# Mutations in a helical minibinder for a Clostridium sensor histidine kinase

The site studied on this Clostridium sensor histidine kinase poses a mixed chemical problem. Its β-strands display hydrophobic side chains alongside lysines and an aspartate, and the adjoining loops add further charges and glycine-rich backbone. A binder has to cover the nonpolar surface while accommodating polar groups that would otherwise be satisfied by water.

Target sequence: TEAMGRFSSNNRFASVDEKSEKFIEKSISSLREGLEEVRLTVRNLKPPREQLGLTKIETVINNFMLKTDIDTKLITKGDLSLVGYKQWKIIQESLQECLTNIIKYSKATKVSIIIEELNKFIKFNIKDNGIGCINIEKGIGIRGIEERCENENGKLIIDGGEGFSLIILLPK

Starting binder sequence: NDEISKLLKSIKFQRTEYAKEYKIVSKKIKAKLKEAKESGASEDEIEELEEKLEYKKSRSKKNTKQYNELIKFLEEAKKQQ

The predicted pose of the binder on its target:
């Protein structure tokens, strides 16, 4: 392709957007190939629950960062092998719904995600630096998350004021 | 050693910050509503602002309840240590 030729002509380079778009497209293609390779590797290995859960979270976050310019950080604390399958499902669903709301409403430039294994609890927290969301409860996904948290004797806080924030605390 | 106490402190701080933010946002909406009524704005504009204010009130009640319930849950868990 002509991409390398354009890198050497900075003074005459007409569009940084065009170079950025090609880079992004190649990055997406490489990620799809890498995800397929991971999927094939997981089929050949006995997948542990921790690896499936955290790996899925990382995939969701990576796809989010590829679709947006939002700087996203994931922090994990404690022994995540102690997180159960149902707890991972709730975390994954909550993450997907929160990221969707952040794209739609928040105008955020940064998102922080914390998954913490505690002595008696599993804590999930996602927070952005955007302008929040007035209609966050109207999403069917949020109601479903509330129901699932209650079914697991968990607690949920959703705050759409000065940025989007969600906190889930699940008993172990 | 006392993860529940750390969680309680963090949640109580967040409740306080949320209450401050709600007061600021609510005050701004009320000011815009007053200005719109005094300047003769359309009924649609006034209704939109009234709906926004009512939504914020409802959200505030729900958020406060969520914070208080989580705090109570953590205080009960602390007693069981």
């Amino acid at each position: 392709t002509e991409a390398m030729g354009r890198f050497s002509s900075n003074n005459r380079f007409a569009s940084v957007d065009e170079k950025s778009e090609k880079f992004i497209e190649k990055s997406i293609s490489s990620l799809r190939e890498g995800l397929e390779e991971v999927r094939l590797t997981v089929r050949n290995l006995k997948p542990p629950r921790e690896q499936l859960g955290l790996t899925k979270i990382e995939t969701v976050i990576n796809n989010f960062m590829l679709k947006t310019d939002i700087d996203t950080k994931l922090i994990t604390k404690g022994d995540l092998s102690l997180v159960g399958y149902k707890q991972w499902k709730i975390i994954q669903e909550s993450l997907q719904e929160c990221l969707t709301n952040i794209i739609k409403y928040s105008k955020a430039t940064k998102v922080s995600i914390i998954i913490e294994e505690l002595n008696k609890f599993i804590k999930f927290n996602i927070k952005d630096n955007g302008i929040g969301c007035i209609n966050i409860e109207k999403g069917i996904g949020i109601r479903g998350i509330e129901e699932r948290c209650e079914n697991e004797n968990g607690k949920l806080i959703i705050d759409g004021g000065e940025g989007f924030s969600l906190i889930i605390l699940l008993p172990k | 050693n006392d993860e529940i106490s750390k969680l309680l402190k963090s949640i109580k701080f967040q409740r306080t910050e949320y209450a401050k933010e709600y007061k600021i946002v609510s005050k701004k909406i009320k000011a815009k509503l007053k200005e719109a009524k005094e300047s003769g704005a359309s009924e649609d504009e006034i209704e939109e602002l009234e709906e926004k204010l009512e939504y914020k009130k409802s959200r505030s009640k729900k958020n406060t309840k969520q914070y208080n319930e989580l705090i109570k849950f953590l205080e009960e868990a602390k007693k069981q240590q």

The 81-residue binder meets the target with two helices, and each mutant is compared with the running best, initially the starting design. All structures are predictions, and the outcomes come from computed assessments of their interfaces, not from measurements.

## Contacts with the loops

Isoleucine in place of Lys52, in the binder's second helix, is predicted to be tolerated, with no real change. Both side chains rest against Ile134 in a target loop, suggesting that the lysine contributes through its hydrocarbon stem. Binder Tyr55 and Arg59 gain contacts with target Cys133 and Ile158, respectively, while binder Glu21 approaches the like-charged target Glu162. The starting design remains the running best.

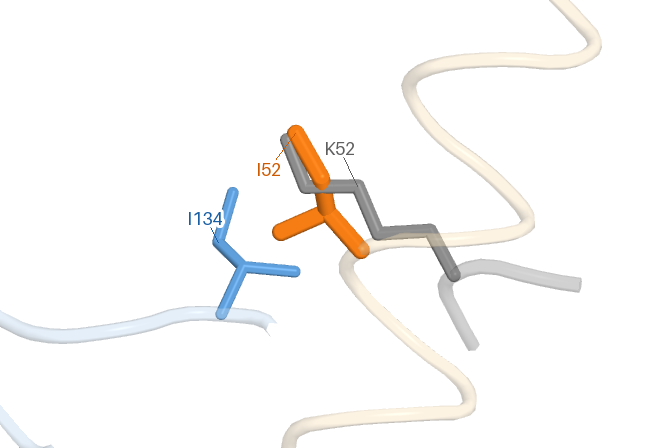
Isoleucine in place of binder Lys52 beside target Ile134, with the old side chain in gray, the new one in orange and target residues in blue. Dashes in these pictures mark polar contacts in a single prediction; the text counts only contacts that most of the models share.

Leucine in place of Glu3, near the start of the first helix, is predicted to be damaging. The glutamate lies against target Leu118 and Asn119 and hydrogen-bonds to the backbone of Asn119 and Lys120. The mutant cannot be placed on the target with confidence, plausibly because a leucine side chain offers this loop no hydrogen-bond acceptor.

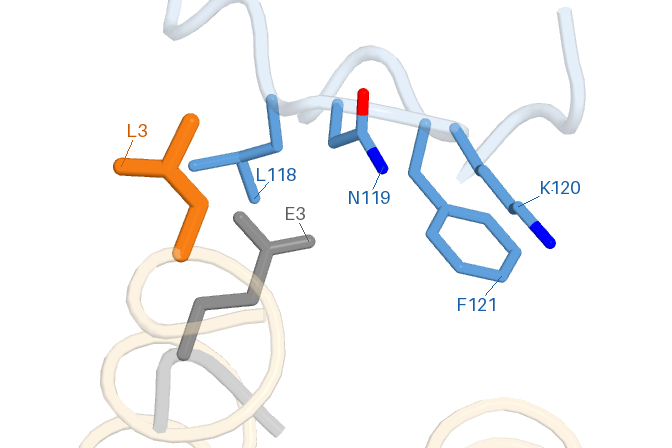
Leucine in place of binder Glu3, with target Leu118, Asn119, Lys120 and Phe121.

## The strand surface and its borders

Prediction marks valine in place of Tyr67 as damaging. In the running best, this second-helix ring lies on Ile157 of a target strand, whereas the mutant has no reliable bound arrangement. Valine is shorter and branches at its β-carbon, so it may both cover the isoleucine poorly and suit the helix less well.

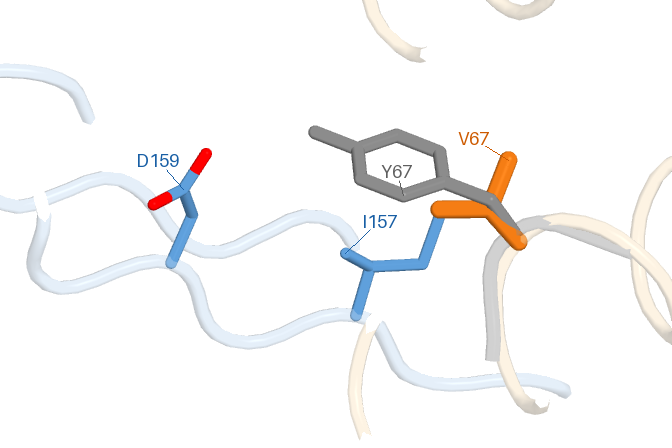
Valine in place of binder Tyr67, overlaid on the earlier design's pose, with target Ile157 and Asp159.

Histidine in place of Leu74, farther along the same helix, is also predicted to be damaging. The leucine sits against a hydrophobic patch formed by target Phe121 and Leu169, and without it the modelled docking becomes uncertain. A polar ring may be costly to bury where its nitrogens find no partners.

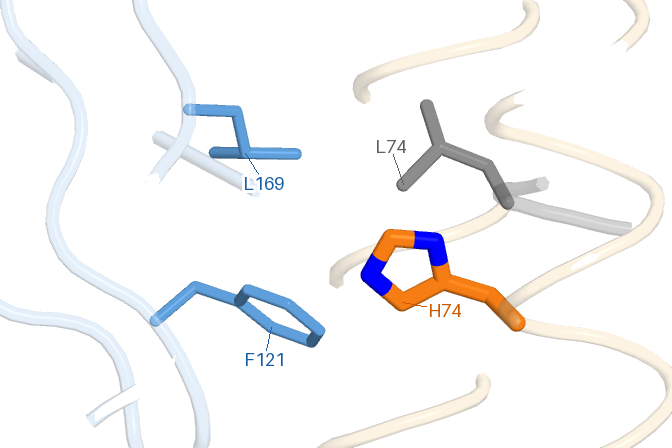
Histidine in place of binder Leu74, with target Phe121 and Leu169.

With alanine in place of Glu21, in the first helix, the predicted effect is damaging. The glutamate lies close to target Asp159, so removing its charge might be expected to relieve repulsion. Instead, no dependable complex emerges, a result that the starting contacts do not explain.

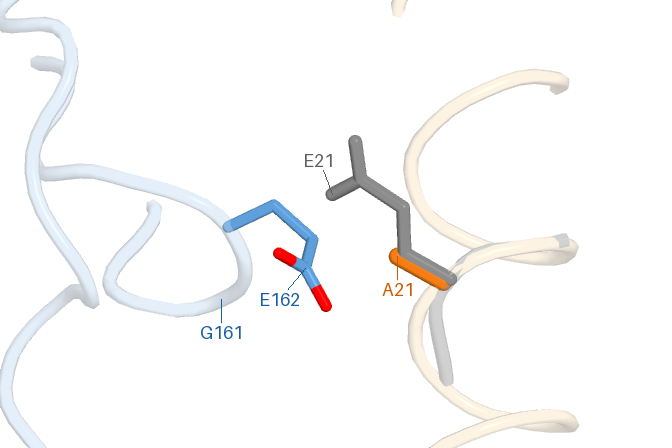
Alanine in place of binder Glu21, overlaid on the earlier design's pose, with target Gly161 and Glu162.

Threonine in place of Lys56, in the second helix, is predicted to be damaging. The lysine only grazes target Gly160 and Gly161, yet the mutant's position on the target is unresolved. Such light contact accounts for little, although losing a positive charge near an acidic loop, or adding a β-branched residue to the helix, could contribute.

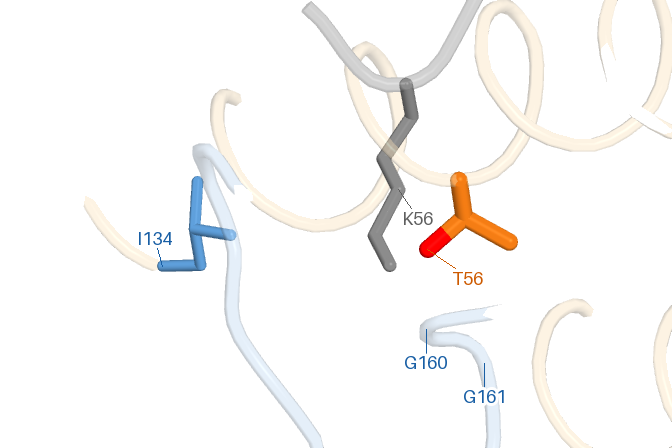
Threonine in place of binder Lys56, with target Ile134, Gly160 and Gly161.

Glutamine in place of Leu70 is damaging according to the prediction. From the second helix, the leucine contacts both Lys155 and Ile157 on one target strand, and the mutant yields no trustworthy placement. An amide is probably a poor match for the isoleucine and the nonpolar stem of the lysine.

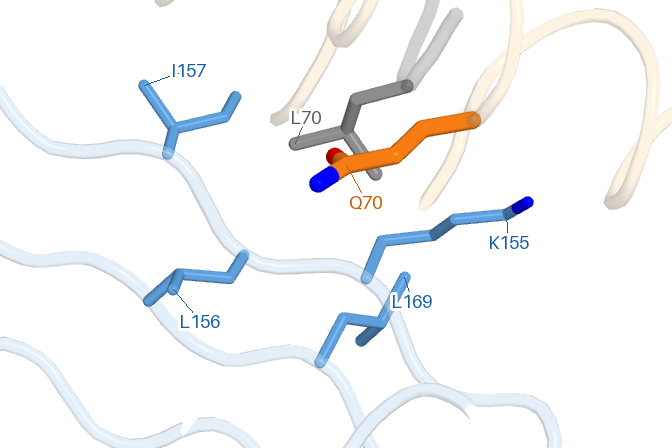
Glutamine in place of binder Leu70, with target Lys155, Leu156, Ile157 and Leu169.

## Side-chain shape at Ile134 and Ile157

Phenylalanine in place of Lys52 is predicted to be tolerated and essentially neutral. The ring keeps the contact with target Ile134, and binder Lys28 gains a salt bridge to target Glu162 without an overall benefit. Lysine, isoleucine and phenylalanine perform alike here, suggesting that the position accepts varied sources of nonpolar contact. The mutation is not retained.

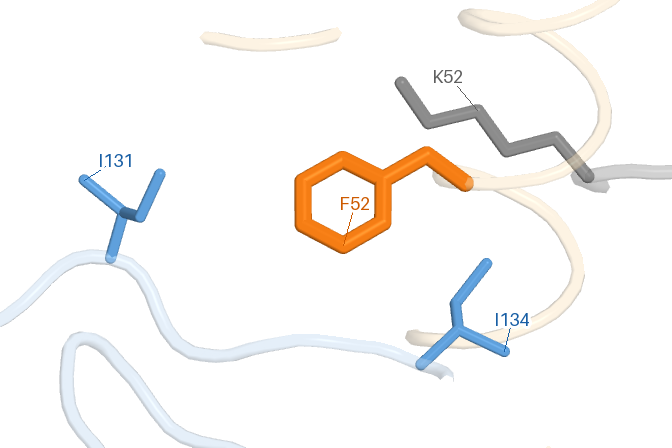
Phenylalanine in place of binder Lys52, with target Ile131 and Ile134.

For histidine in place of Tyr67, the prediction is a tolerated exchange that makes little difference. The smaller ring still lies against target Ile157, which binder Ile11 now also reaches. Tyrosine's hydroxyl and full size therefore appear dispensable, but the running best is unchanged.

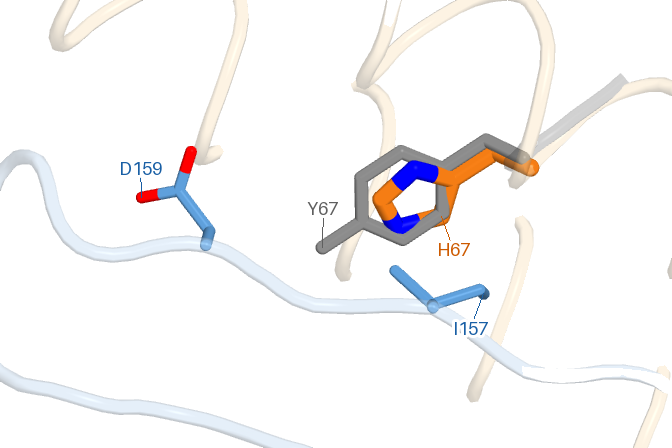
Histidine in place of binder Tyr67, with target Ile157 and Asp159.

Isoleucine in place of Tyr67 is predicted to be damaging. The ring that covers target Ile157 is gone and, as with valine, the docking is uncertain. Hydrophobicity alone does not seem sufficient at this position, since two flat rings are accepted and two β-branched aliphatic side chains are not.

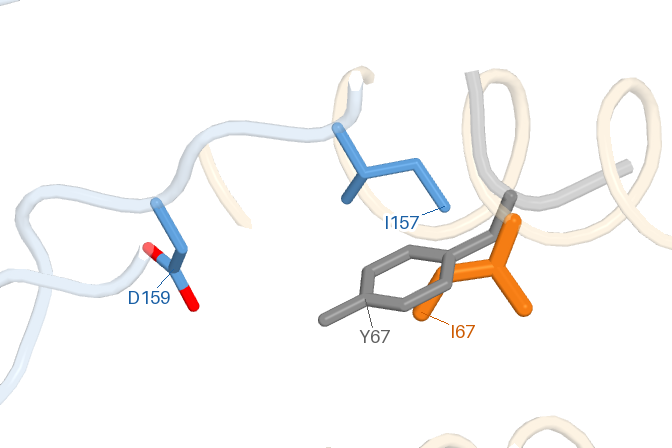
Isoleucine in place of binder Tyr67, with target Ile157 and Asp159.

## The polar surface around Asp159 and Lys123

Arginine in place of Tyr18, in the first helix, is predicted to be strongly advantageous. The tyrosine simply lies against target Asp159, whereas the arginine forms a salt bridge with it and hydrogen-bonds to the backbone of target Glu162 and Gly163. A guanidinium group suits this setting because it combines positive charge with several hydrogen-bond donors.

Other binder residues gain hydrogen bonds too: Gln14 to target Lys123 and Asn125, and Tyr22 to target Asp159. This network appears to outweigh both the arginine's proximity to the positive target Lys127 and the loss of a bond from binder Arg59 to the backbone of target Ile158. The mutant becomes the running best.

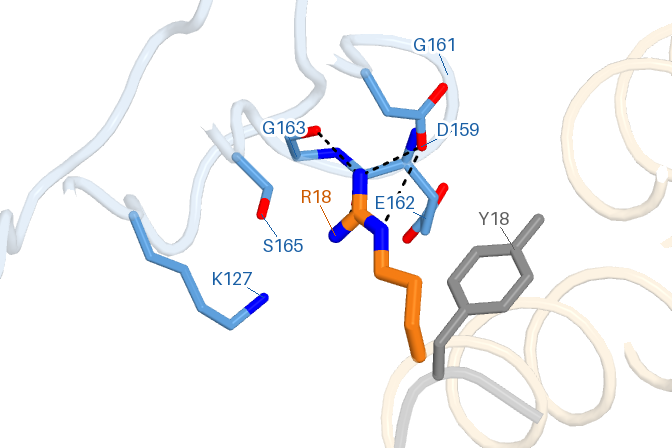
Arginine in place of binder Tyr18, with the old binder overlaid on the new pose, beside target Lys127, Asp159, Gly161, Glu162, Gly163 and Ser165.

Methionine in place of Gln66, in the second helix, is predicted to be severely damaging. Both residues touch target Ile157, but only glutamine hydrogen-bonds to the backbone of target Ile158. Binder Gln14 also loses its bonds to target Lys123 and Asn125, and new contacts from binder Arg18 and Tyr55 do not compensate. The amide may fix the helix against the strand in a way that nonpolar contact cannot. Gln66 stays.

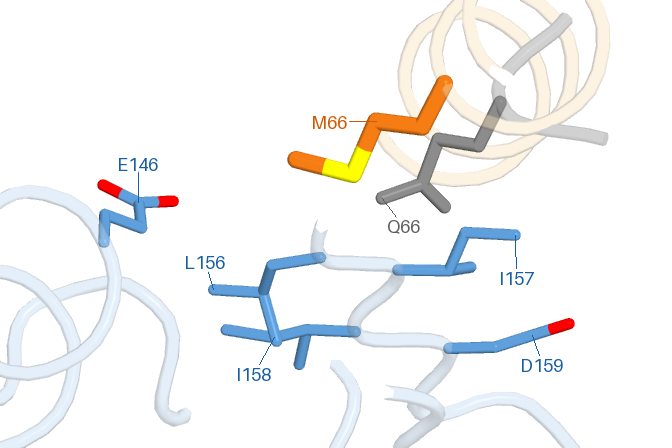
Methionine in place of binder Gln66, with target Glu146 and Leu156 through Asp159.

Glutamate in place of Ser10, in the first helix, is likewise predicted to be severely damaging. The serine just brushes target Lys123, while the glutamate forms a salt bridge with it. However, binder Gln14 loses its bonds to target Lys123 and Asn125, and binder Arg18 loses its bond to the backbone of target Glu162. Binder Tyr55 and Arg59 gain backbone bonds elsewhere, but in this background the new ion pair seems to come at the expense of the existing network. The mutation is discarded.

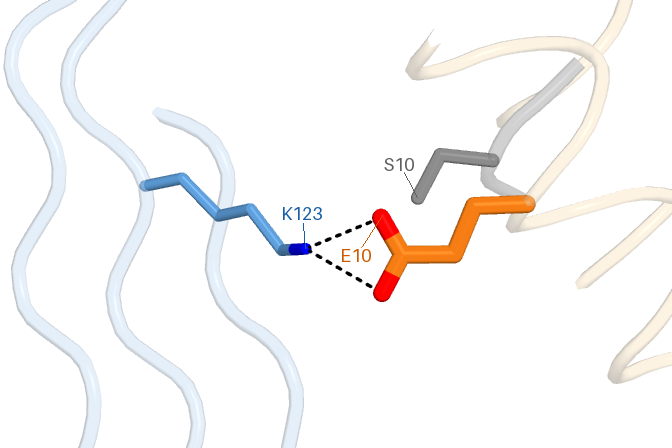
Glutamate in place of binder Ser10, with target Lys123.

## The flanks of the interface

Alanine in place of Val25, in the first helix, is predicted to be advantageous. Both side chains touch Glu162 in the target's glycine-rich loop, and no contact is gained or lost, so the contacts leave the improvement unexplained. Alanine may fit more easily against the loop, and it generally favors helices more than valine does. This mutant, carrying Arg18 and Ala25, becomes the running best.

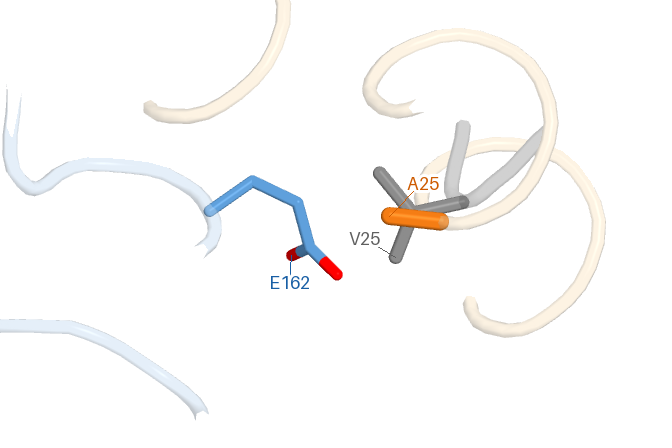
Alanine in place of binder Val25, with target Glu162.

Tested in this new background, glutamate in place of Ser10 is predicted to be tolerated, with no net change. It again turns a faint contact with target Lys123 into a salt bridge, and now also lies near the like-charged target Glu116. Binder Gln14 again loses its hydrogen bonds to target Lys123 and Asn125, so that loss alone is unlikely to explain the earlier damage. This time binder Arg18 keeps its loop contacts, which may account for the difference. Ser10 is retained.

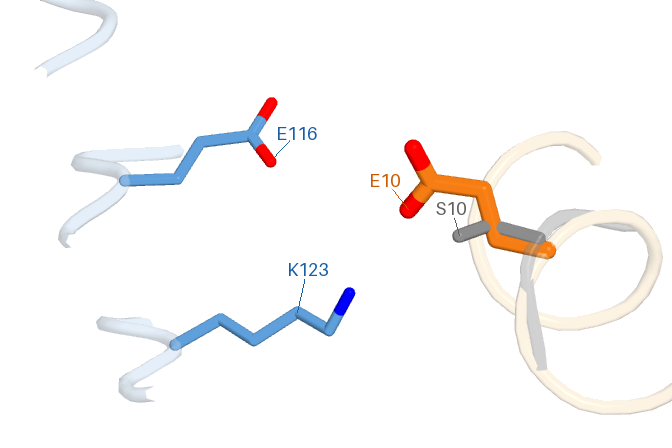
Glutamate in place of binder Ser10, with target Glu116 and Lys123.

Alanine in place of Leu74 is predicted to be tolerated, leaving the design about level with the running best. Its methyl group only skims target Phe121 and Leu169, which the leucine covers. Binder Ile4, Glu69 and Leu70 gain contacts with target Lys120, Lys155 and Ile167, respectively, which may compensate, while binder Tyr55 loses a bond to the backbone of target Asn135. The patch may accept a small nonpolar residue more readily than a polar ring, although histidine was tested in a different background. Leu74 is kept.

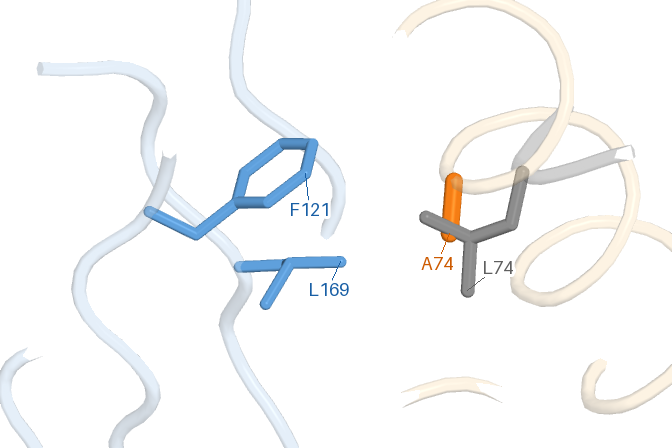
Alanine in place of binder Leu74, with target Phe121 and Leu169.

## The resulting design

The best design carries two mutations, arginine in place of Tyr18 and alanine in place of Val25. Its interface is modelled with confidence and is predicted to be far better than that of the starting design.

Final binder sequence: NDEISKLLKSIKFQRTERAKEYKIASKKIKAKLKEAKESGASEDEIEELEEKLEYKKSRSKKNTKQYNELIKFLEEAKKQQ

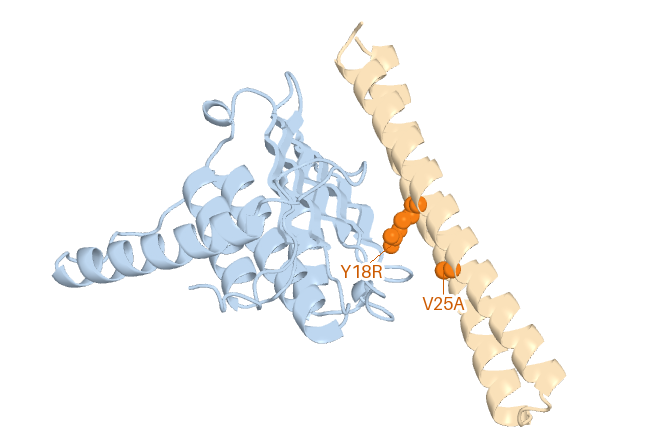
The final complex, with the target in pale blue, the binder in pale orange and the side chains that differ from the start as orange spheres.

## What the target wants from a binder

The predictions favor positive charge and hydrogen-bond donors around target Asp159 and the adjoining loop. Binder Arg18 gives the largest gain, and in the final model Tyr22, Lys56 and Arg59 join it there, with a small side chain preferred at position 25. That model also pairs binder Lys56 with target Glu162 and binder Glu21 with target Lys127, and both residues are best kept.

Across the strands, the predictions favor nonpolar cover: binder Leu70 on target Lys155 and Ile157, a flat ring at position 67, and a nonpolar residue at position 74, facing target Phe121 and Leu169 alongside binder Leu7. At the borders they favor side chains that hydrogen-bond to target backbone, namely binder Glu3 and Gln66. Position 52 is permissive.

They disfavor nonpolar replacements for those backbone partners, β-branched residues at position 67, and polar groups such as glutamine at 70 or histidine at 74. An added salt bridge is no assurance of improvement, since glutamate at binder position 10 displaces existing hydrogen bonds and is predicted to be neutral at best.